Scientist: The target is the KEOPS complex Pcc1-like subunit from Caldivirga: MRQELIVNVKVRTSDCLNILKALKVDEVGLPEGIKTSINCINDEINYTVSAVVTDPKVTLSVWNTIDDFLRNLKAVLLVEDS

The starting antibody Fv, numbered sequentially along each chain, is: VH: QVQLVQSGAEVKKPGSSVKVSCKASGGSFSNYAISWVRQAPGQGLEWMGWIFPFVSITNYAQKFQGRVIITADESSNTAYMELNSLKSEDTAVYYCAKNYNEDNHPIPPGLPGAFDIWGQGTMVTVSS VL: DIVLTQTPLSLPVSLGDQASISCRSSQSVVDSNGNTYLHWYLQKPGQSPKLLIYKASNRFSGVPDRFSGSGSGTDFTLKISRVEAEDLGVYFCSQGYGPFLLTFGAGTKLELK

The two are predicted to dock like this:
């Protein structure tokens, strides 16, 4: 039987809506079988990646999707101590 | 260099909850992911989930979905694991562990998926 | 889930013996680039696990060179060329093929005859 993998990424930011708009512009086609959703609720970005795990490669594709999201987020946020 | 120090042993009744803390020292807490792994007496190791505190990425093993909550407080360099609706089979030593980030990647739990630093463990006993 | 099967579950030895512990995965833990997500730990009595070998064959910092790991695809081996008293305990393999479905083998107890 197939397993479903769901990963939730939460990012607290007071600039939630502007960051969300910047991230949507960078969105490109997803690997087959991977679904994402993103929203802004209560100063928190909620990014969800889901997939049916039919092959171990799917888990790495999910990881790469999240990695791409976080690299784009880091570019938008200008990482600082604090 | 990094050390993980966990809270003390707990005795709980069935149906209650437990929250175990894991305090990191000797490095930036936001630069690595923390996993929780448990070991029932005389049993093997069982991964429960992880958190990457920088962006609050969490992922839970299917067995624990709905019962486990993993959180982190960056200001105190402390991660927490809360397990709800405790049963006798939840009696175990609970470990926190740091993911090894060989390449110093900005998203540490990806590679190589190994745990290089472990806390000392917290015994949680669930009995009536 | 990827199931890891370790054999033997108990391995009695004399000090100075060579020891060999097997870990077999139910699915490949090697990606298309050849990266292997199979790791080994030693848990001594009363202690937390300690990382020995990561990515099948890489010794973690401070691990003696008498420990070696090998294998590919689904079949992996940890070898100890000359068992010392400090090597006694339970050995676990684990897999981290993707960060989301981590599992451990049941363990192999290395103990004196």
């Amino acid at each position: 039987m197939r397993q479903e993998l769901i990963v939730n990424v939460k990012v607290r930011t007071s600039d939630c809506l502007n960051i969300l708009k910047a991230l949507k512009v960078d969105e490109v086609g997803l690997p087959e079988g991977i679904k994402t959703s993103i929203n802004c609720i209560n100063d928190e970005i909620n990014y969800t990646v889901s997939a049916v795990v039919t092959d171990p490669k799917v888990t790495l594709s999910v990881w790469n999707t999240i990695d791409d999201f976080l690299r784009n987020l880091k570019a938008v946020l200008l990482v600082e101590d604090s | 260099q990094v050390q993980l120090v966990q809270s003390g042993a707990e005795v709980k009744k069935p149906g209650s909850s437990v929250k175990v803390s894991c305090k990191a020292s000797g490095g930036s807490f936001s630069n690595y992911a923390i996993s929780w792994v448990r070991q029932a007496p005389g049993q093997g190791l069982e991964w429960m989930g992880w958190i990457f505190p920088f962006v609050s990425i969490t992922n839970y093993a299917q067995k624990f979905q709905g019962r486990v909550i993993i959180t982190a407080d960056e200001s105190s360099n402390t991660a927490y694991m809360e397990l709800n609706s405790l049963k006798s089979e939840d009696t175990a030593v609970y470990y926190c562990a740091k993911n090894y980030n060989e390449d110093n990647h900005p998203i540490p739990p990806g590679l190589p998926g190994a745990f290089d630093i472990w806390g000392q463990g917290t015994m949680v006993t669930v009995s009536s | 889930d990827i199931v890891l099967t370790q054999t033997p579950l108990s391995l009695p030895v004399s000090l100075g013996d060579q020891a060999s512990i097997s870990c077999r995965s139910s699915q490949s833990v090697v990606d298309s680039n050849g990266n292997t997500y199979l790791h080994w730990y030693l848990q001594k009595p009363g202690q937390s696990p300690k990382l020995l070998i990561y990515k099948a064959s890489n010794r973690f910092s401070g691990v003696p060179d008498r420990f070696s790991g090998s294998g590919s695809g689904t079949d992996f081996t940890l070898k100890i060329s000359r068992v010392e008293a400090e090597d006694l305990g339970v050995y676990f393999c684990s897999q981290g093929y993707g960060p989301f479905l981590l599992t451990f083998g049941a363990g192999t107890k290395l103990e004196l005859k």

Every structure and outcome here comes from computational prediction, not from an assay.

Suppose someone swaps in VL F100Y, in CDR-L3. Is that a predicted upgrade for binding?

Colleague: No, a predicted downgrade. VL Phe100 packs against the target's Leu5, Val7, Val62, Trp63 and Ile66, while the tyrosine version has no reliable placement. That greasy pocket probably offers a hydroxyl no partner.

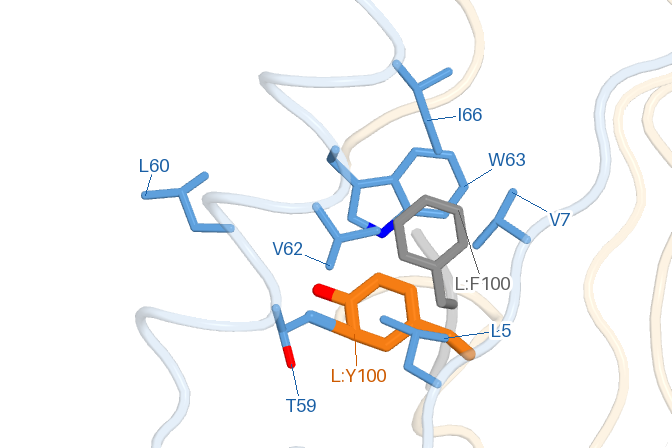
VL F100Y near target Leu5, Val7 and Trp63, with the old side chain gray, the new one orange and target residues blue. In every panel, a dashed line is a polar contact in that particular model; only those that persist from model to model count as bonds in the text.

Scientist: How does VL Y97F/G98L, in the same loop, look for binding?

Colleague: Unremarkable, with predicted binding about unchanged. The pose shifts, and both new residues rest on target Pro56. VL residue 97 gives up target Leu60 and a backbone hydrogen bond to Thr59, so gains and losses may cancel. The parent sequence stays.

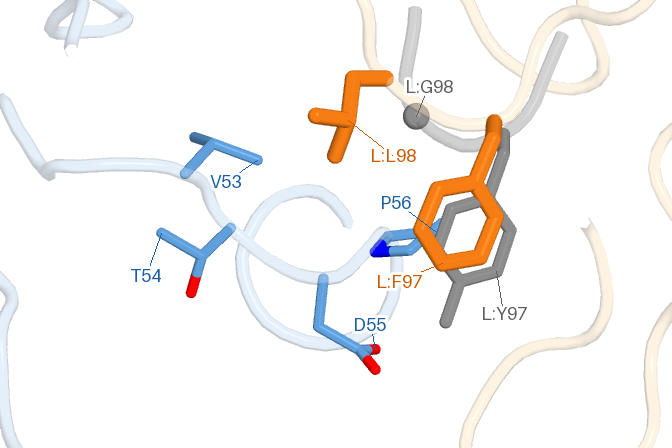
VL Y97F/G98L near target Val53 and Pro56, with the old binder overlaid on the new pose.

Scientist: Is the VH P108V version, altered in CDR-H3, a better binder than the parent sequence?

Colleague: Yes, it is predicted to be better, and becomes the parent. The proline has no consistent contact, whereas valine packs on the target helix at Trp63, Ile66 and Asp67 and makes backbone hydrogen bonds to Trp63 and Asp67. Removing proline's ring frees a backbone NH and probably lets the loop settle there.

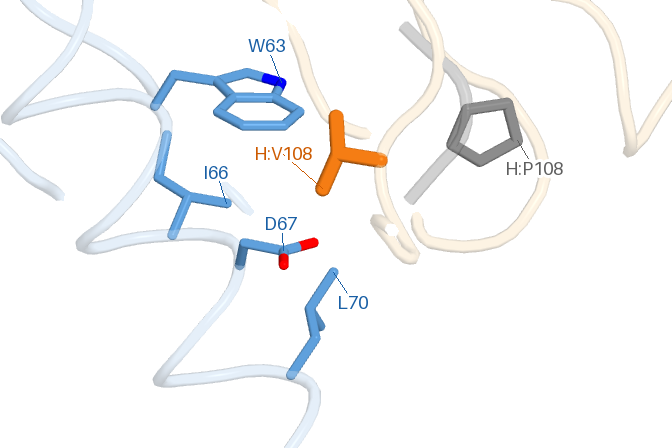
VH P108V beside target Trp63, Ile66 and Asp67.

Scientist: Would VL Y37V/F100Y be an upgrade?

Colleague: No, a large predicted downgrade, with no trustworthy pose. It removes the CDR-L1 ring that touches target Leu60 and repeats the pocket hydroxyl. The valine's own share is unknown.

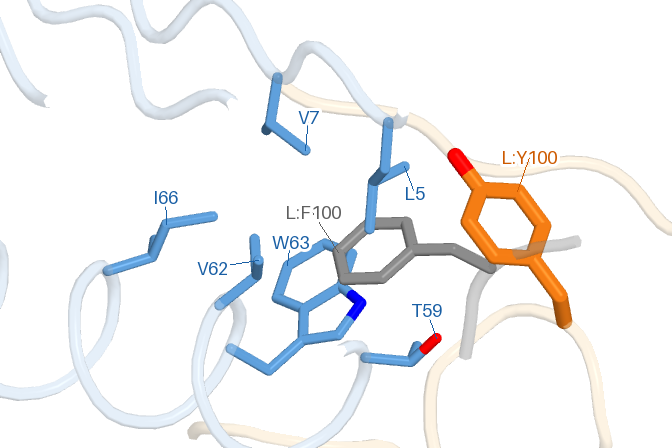
VL F100Y near target Leu5, Val7 and Trp63.

Scientist: How does VH N59G, in CDR-H2, look?

Colleague: Poor; predicted binding deteriorates. VH Asn59 hydrogen-bonds to the backbone of target Ile6 and touches Val7, and glycine does neither. VH Thr58 also loses its backbone pairing with target Asn8, suggesting that the asparagine steadies the loop along this strand.

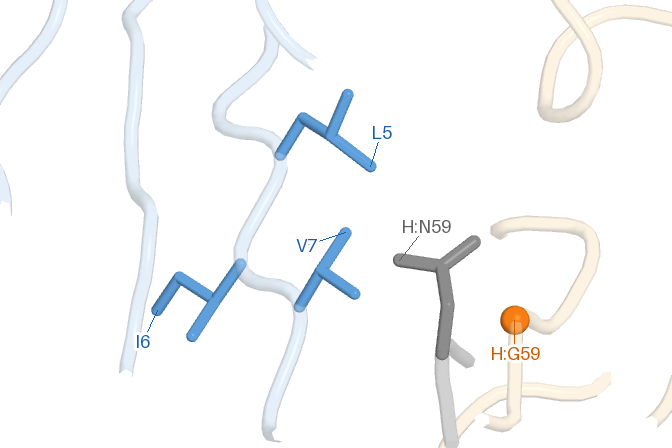
VH N59G beside target Leu5, Ile6 and Val7.

Scientist: Does VH P109N with VL D31E beat the parent sequence?

Colleague: Yes, in the prediction, and both are kept. In CDR-H3, the proline only grazes target Trp63, while asparagine bonds to its backbone and packs on Trp63, Asp67 and Leu70. In CDR-L1, the longer glutamate retains target Leu60 and adds a hydrogen bond to Asn64. The pose also shifts, trading CDR-H2's bonds to target Ile6 and Asn8 for aromatic packing on the helix, so neither substitution gets sole credit.

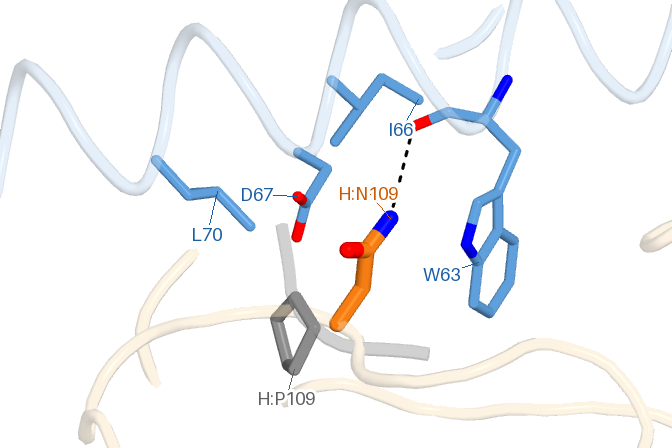
VH P109N near target Trp63, Asp67 and Leu70, with the old binder overlaid on the new pose.

Scientist: Suppose we swap in VH I57T, in CDR-H2. An upgrade?

Colleague: No, more of a wash in the model, and it isn't kept. Isoleucine packs on target Val7 and Val9, while threonine hydrogen-bonds to the Asn8 backbone instead. This strand seems to accept either chemistry.

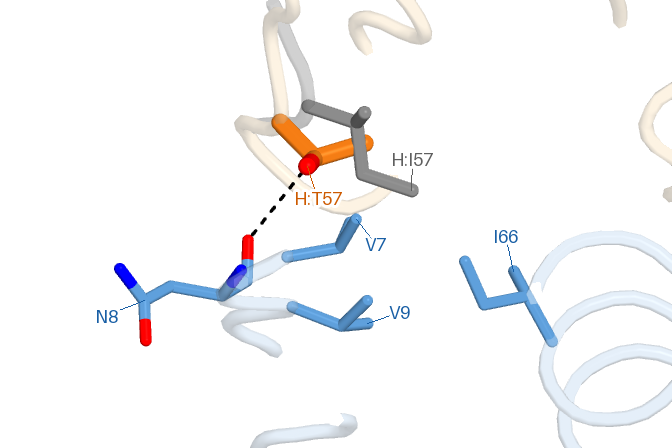
VH I57T beside target Val7, Asn8 and Val9.

Scientist: How does VL P99A, in CDR-L3, look?

Colleague: Unremarkable; predicted binding holds level, and the parent stays. Alanine still touches target Leu60 and Trp63, and replaces proline's packing on Thr59 with a backbone hydrogen bond, apparently an even exchange.

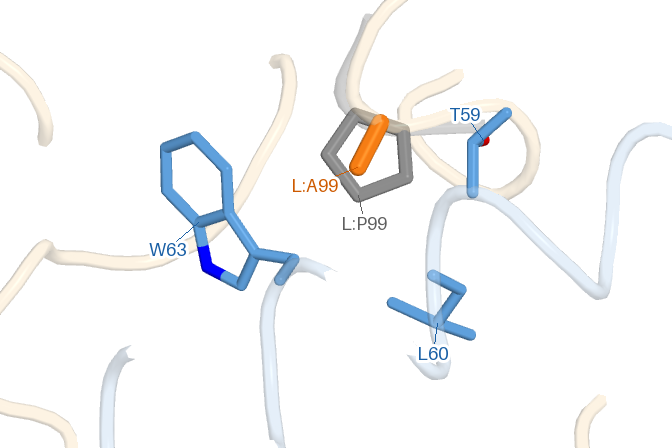
VL P99A beside target Thr59, Leu60 and Trp63.

Scientist: Is VH I57T/N104G with VL P99A/L101D better than the parent sequence?

Colleague: Yes, it is the better predicted binder, and all four carry forward. VH Thr57 and VL Ala99 repeat the hydrogen bonds they make singly. VH residue 104, in CDR-H3, has no stable contact before or after. In CDR-L3, VL Leu101 lies on target Pro56 and Thr59, whereas aspartate forms a salt bridge with Arg2. That charge pairing is a plausible cause, but it isn't tested alone.

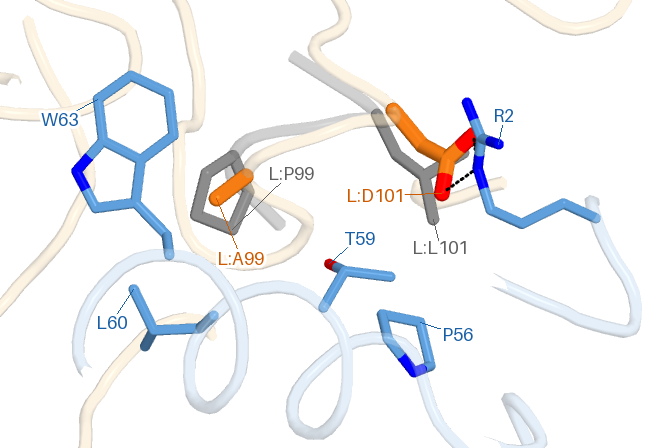
VL P99A/L101D near target Arg2, Thr59 and Trp63.

Scientist: Would VH G110K, in CDR-H3, be an upgrade?

Colleague: No, a predicted downgrade. Glycine's backbone hydrogen-bonds to target Trp63, while lysine merely brushes Trp63, Asn64 and Asp67. VH Asn109 loses its bond to the Trp63 backbone too. The loop probably needs a tiny residue to get this close.

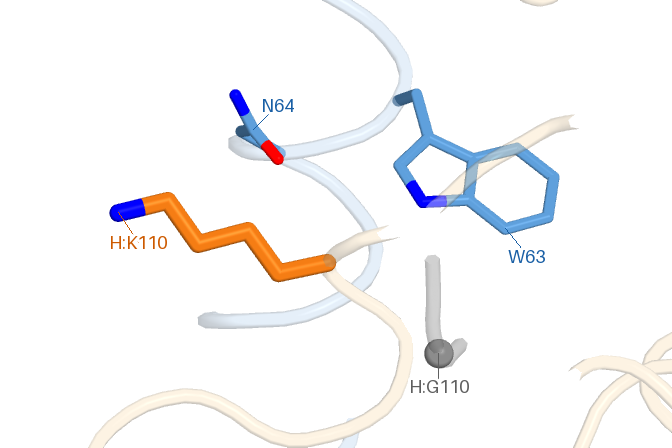
VH G110K near target Trp63 and Asn64, with the old binder overlaid on the new pose.

Scientist: How does VH P106V/P112S with VL E31H/G96N look?

Colleague: Very poor; predicted binding falls sharply, and no dependable pose remains. In the parent, these CDR-H3 prolines rest on target Lys74 and Trp63 respectively, VL Glu31 packs on target Leu60, and VL Gly96 in CDR-L3 skims it. With both chains disturbed, the blame can't be divided.

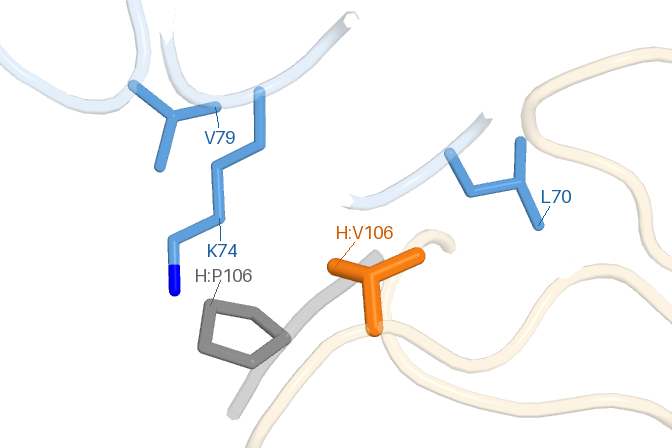
VH P106V near target Leu70 and Lys74, with the variant overlaid on the earlier pose.

Scientist: Does VH V55A/S56P with VL Y97L/F100Y outdo the parent sequence?

Colleague: No, it is predicted to be far poorer and can't be placed with confidence. In CDR-H2, alanine shortens a valine that touches target Val9, Val11 and Leu70, and proline may strain the backbone where serine makes little contact. VL residue 97 loses the ring lying on target Lys57 and Leu60, and the pocket hydroxyl returns. Any of these could contribute.

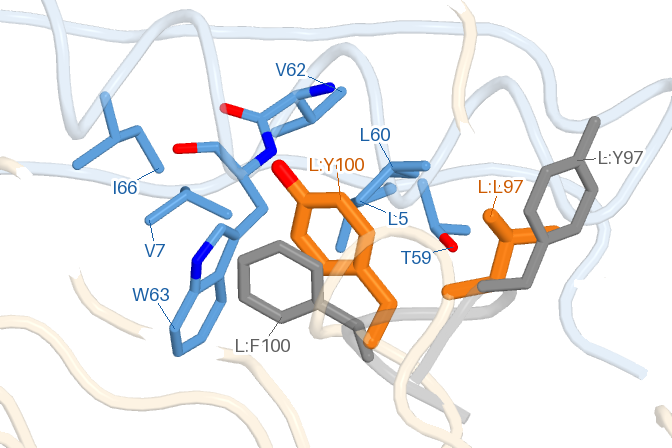
VL Y97L/F100Y near target Val7, Leu60 and Trp63, with the variant overlaid on the earlier pose.

Scientist: Suppose we try VH V55T/S56N. An upgrade?

Colleague: No, a downgrade in the model. Threonine keeps valine's contact with target Val9 and its backbone pairing with Lys10, but loses Val11 and Leu70. VH residue 56 stays marginal. A hydroxyl may suit this nonpolar patch badly, though the pair isn't separated.

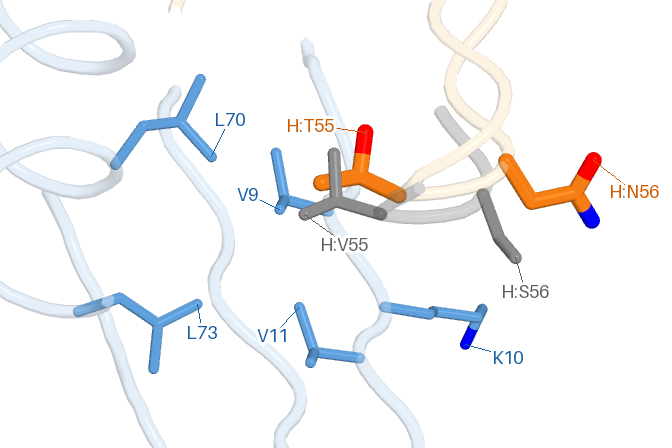
VH V55T/S56N near target Val9, Lys10, Val11 and Leu70.

Scientist: How does VH T57M look?

Colleague: Unremarkable, with predicted binding about the same, so threonine stays. Methionine gives up the bond to the target's Asn8 backbone, keeps Val9 and reaches Val7 and Ile66. Again, packing seems to compensate for a hydrogen bond.

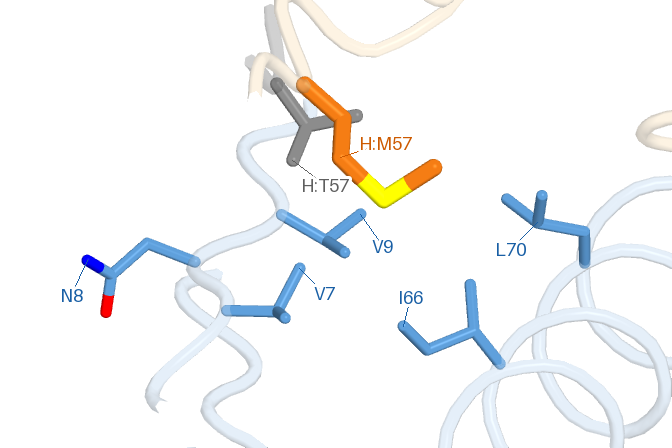
VH T57M beside target Val7, Asn8, Val9 and Ile66.

Scientist: Is VH D103W/P106A, in CDR-H3, better than the parent sequence?

Colleague: No, its predicted binding is much poorer, with no convincing pose. It removes the aspartate's salt bridge with target Arg71 and the proline resting on Lys74. Lost charge, added bulk or a looser loop could each matter.

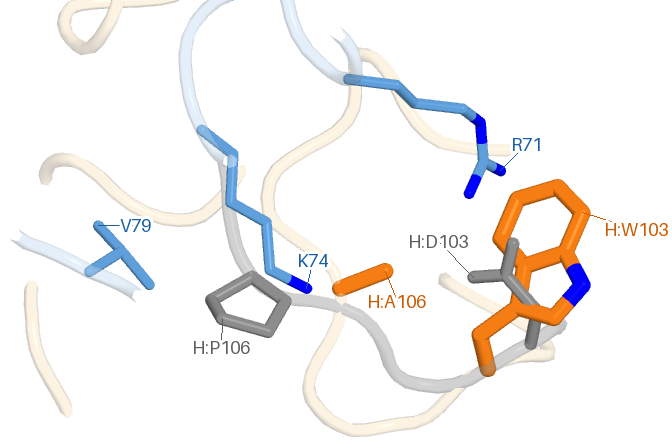
VH D103W/P106A near target Arg71 and Lys74, with the variant overlaid on the earlier pose.

Scientist: Would VH P112I by itself be an upgrade?

Colleague: No, a severe predicted downgrade. Proline packs on target Trp63, and with isoleucine the model finds no reliable arrangement. Both are nonpolar, so proline's compact shape or its restraint on CDR-H3 is probably what counts.

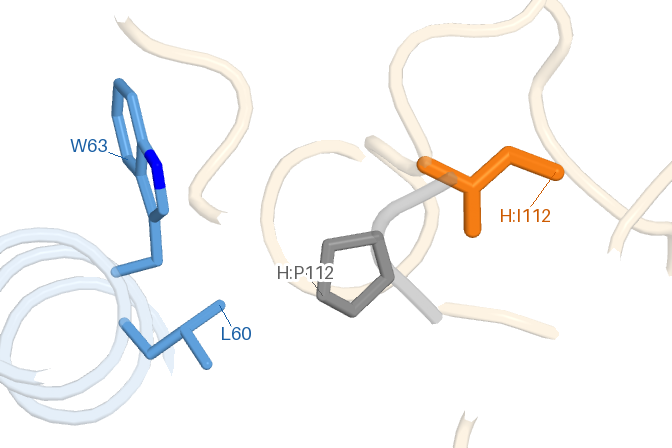
VH P112I near target Leu60 and Trp63.

Scientist: How does VL Y37F/D101T look?

Colleague: Poor; modelled binding weakens. Phenylalanine keeps tyrosine's contact with target Leu60, but threonine loses the Arg2 salt bridge and only grazes Pro56 and Thr59. The missing charge is the likelier cause, although the ring's lost hydroxyl could contribute.

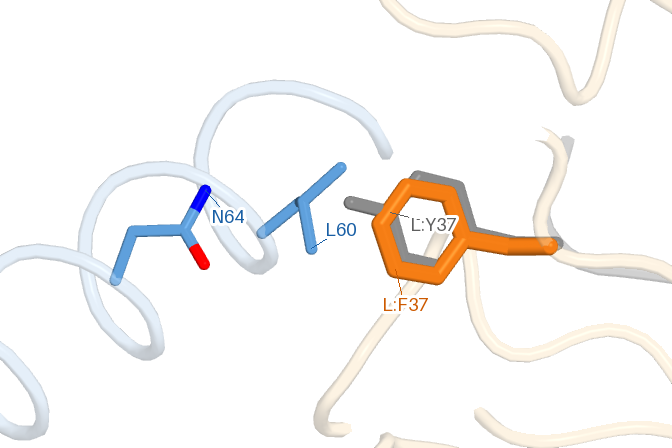
VL Y37F beside target Leu60 and Asn64.

Scientist: Is the VH W50L version, altered in CDR-H2, better than the parent sequence?

Colleague: Yes, it is the better predicted binder, and is kept. Both residues pack on target Trp63. With leucine, VH Phe52 gains target Trp63 and Ile66, and VH Phe54 gains target Lys74, though VH Val55 loses target Val11. The smaller side chain may let its neighbours close in.

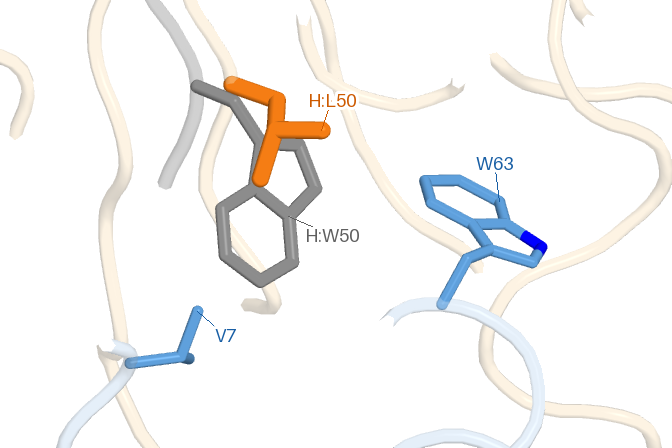
VH W50L near target Val7 and Trp63.

Scientist: Which design is best overall?

Colleague: The one from that round, carrying VH W50L/I57T/N104G/P108V/P109N and VL D31E/P99A/L101D. It is predicted to bind far better than the start, with a confidently modelled interface: VH: QVQLVQSGAEVKKPGSSVKVSCKASGGSFSNYAISWVRQAPGQGLEWMGLIFPFVSTTNYAQKFQGRVIITADESSNTAYMELNSLKSEDTAVYYCAKNYNEDGHPIVNGLPGAFDIWGQGTMVTVSS VL: DIVLTQTPLSLPVSLGDQASISCRSSQSVVESNGNTYLHWYLQKPGQSPKLLIYKASNRFSGVPDRFSGSGSGTDFTLKISRVEAEDLGVYFCSQGYGAFDLTFGAGTKLELK

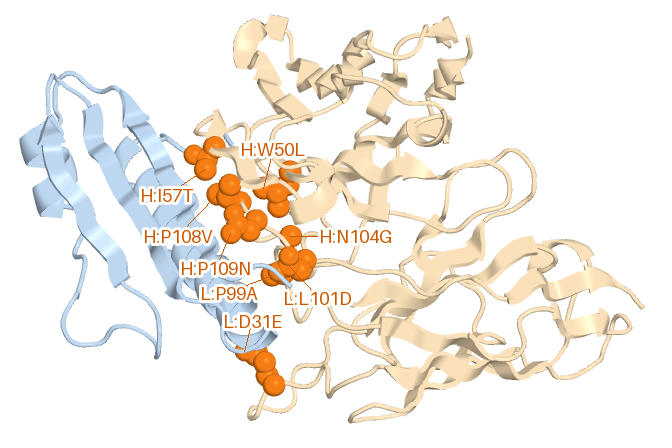
The final complex, with the target pale blue, the binder pale orange and side chains that differ from the start as orange spheres.

Scientist: So what does this target want from a binder?

Colleague: The predictions favor close nonpolar packing around target Trp63 and the adjoining strand. That means phenylalanine at VL 100, leucine over tryptophan at VH 50, and VH Phe52, Phe54 and Val55 covering the area around target Leu70. CDR-H3 does best hugging the helix with VH Val108, Asn109, a tiny Gly110 and a rigid Pro112.

At the edges, they favor VH Asn59 bonding to the strand, a ring at VL 37 on target Leu60 and, more tentatively, an acid at VL 101 facing target Arg2. VH 57 accepts isoleucine, threonine or methionine, and VL 99 proline or alanine.

They disfavor a hydroxyl at VL 100, lysine at VH 110, glycine at VH 59 and, less certainly, a smaller or polar residue at VH 55. Prolines need judging individually: replacing VH Pro108 helps predicted binding, while both variants lacking VH Pro112 fare far worse.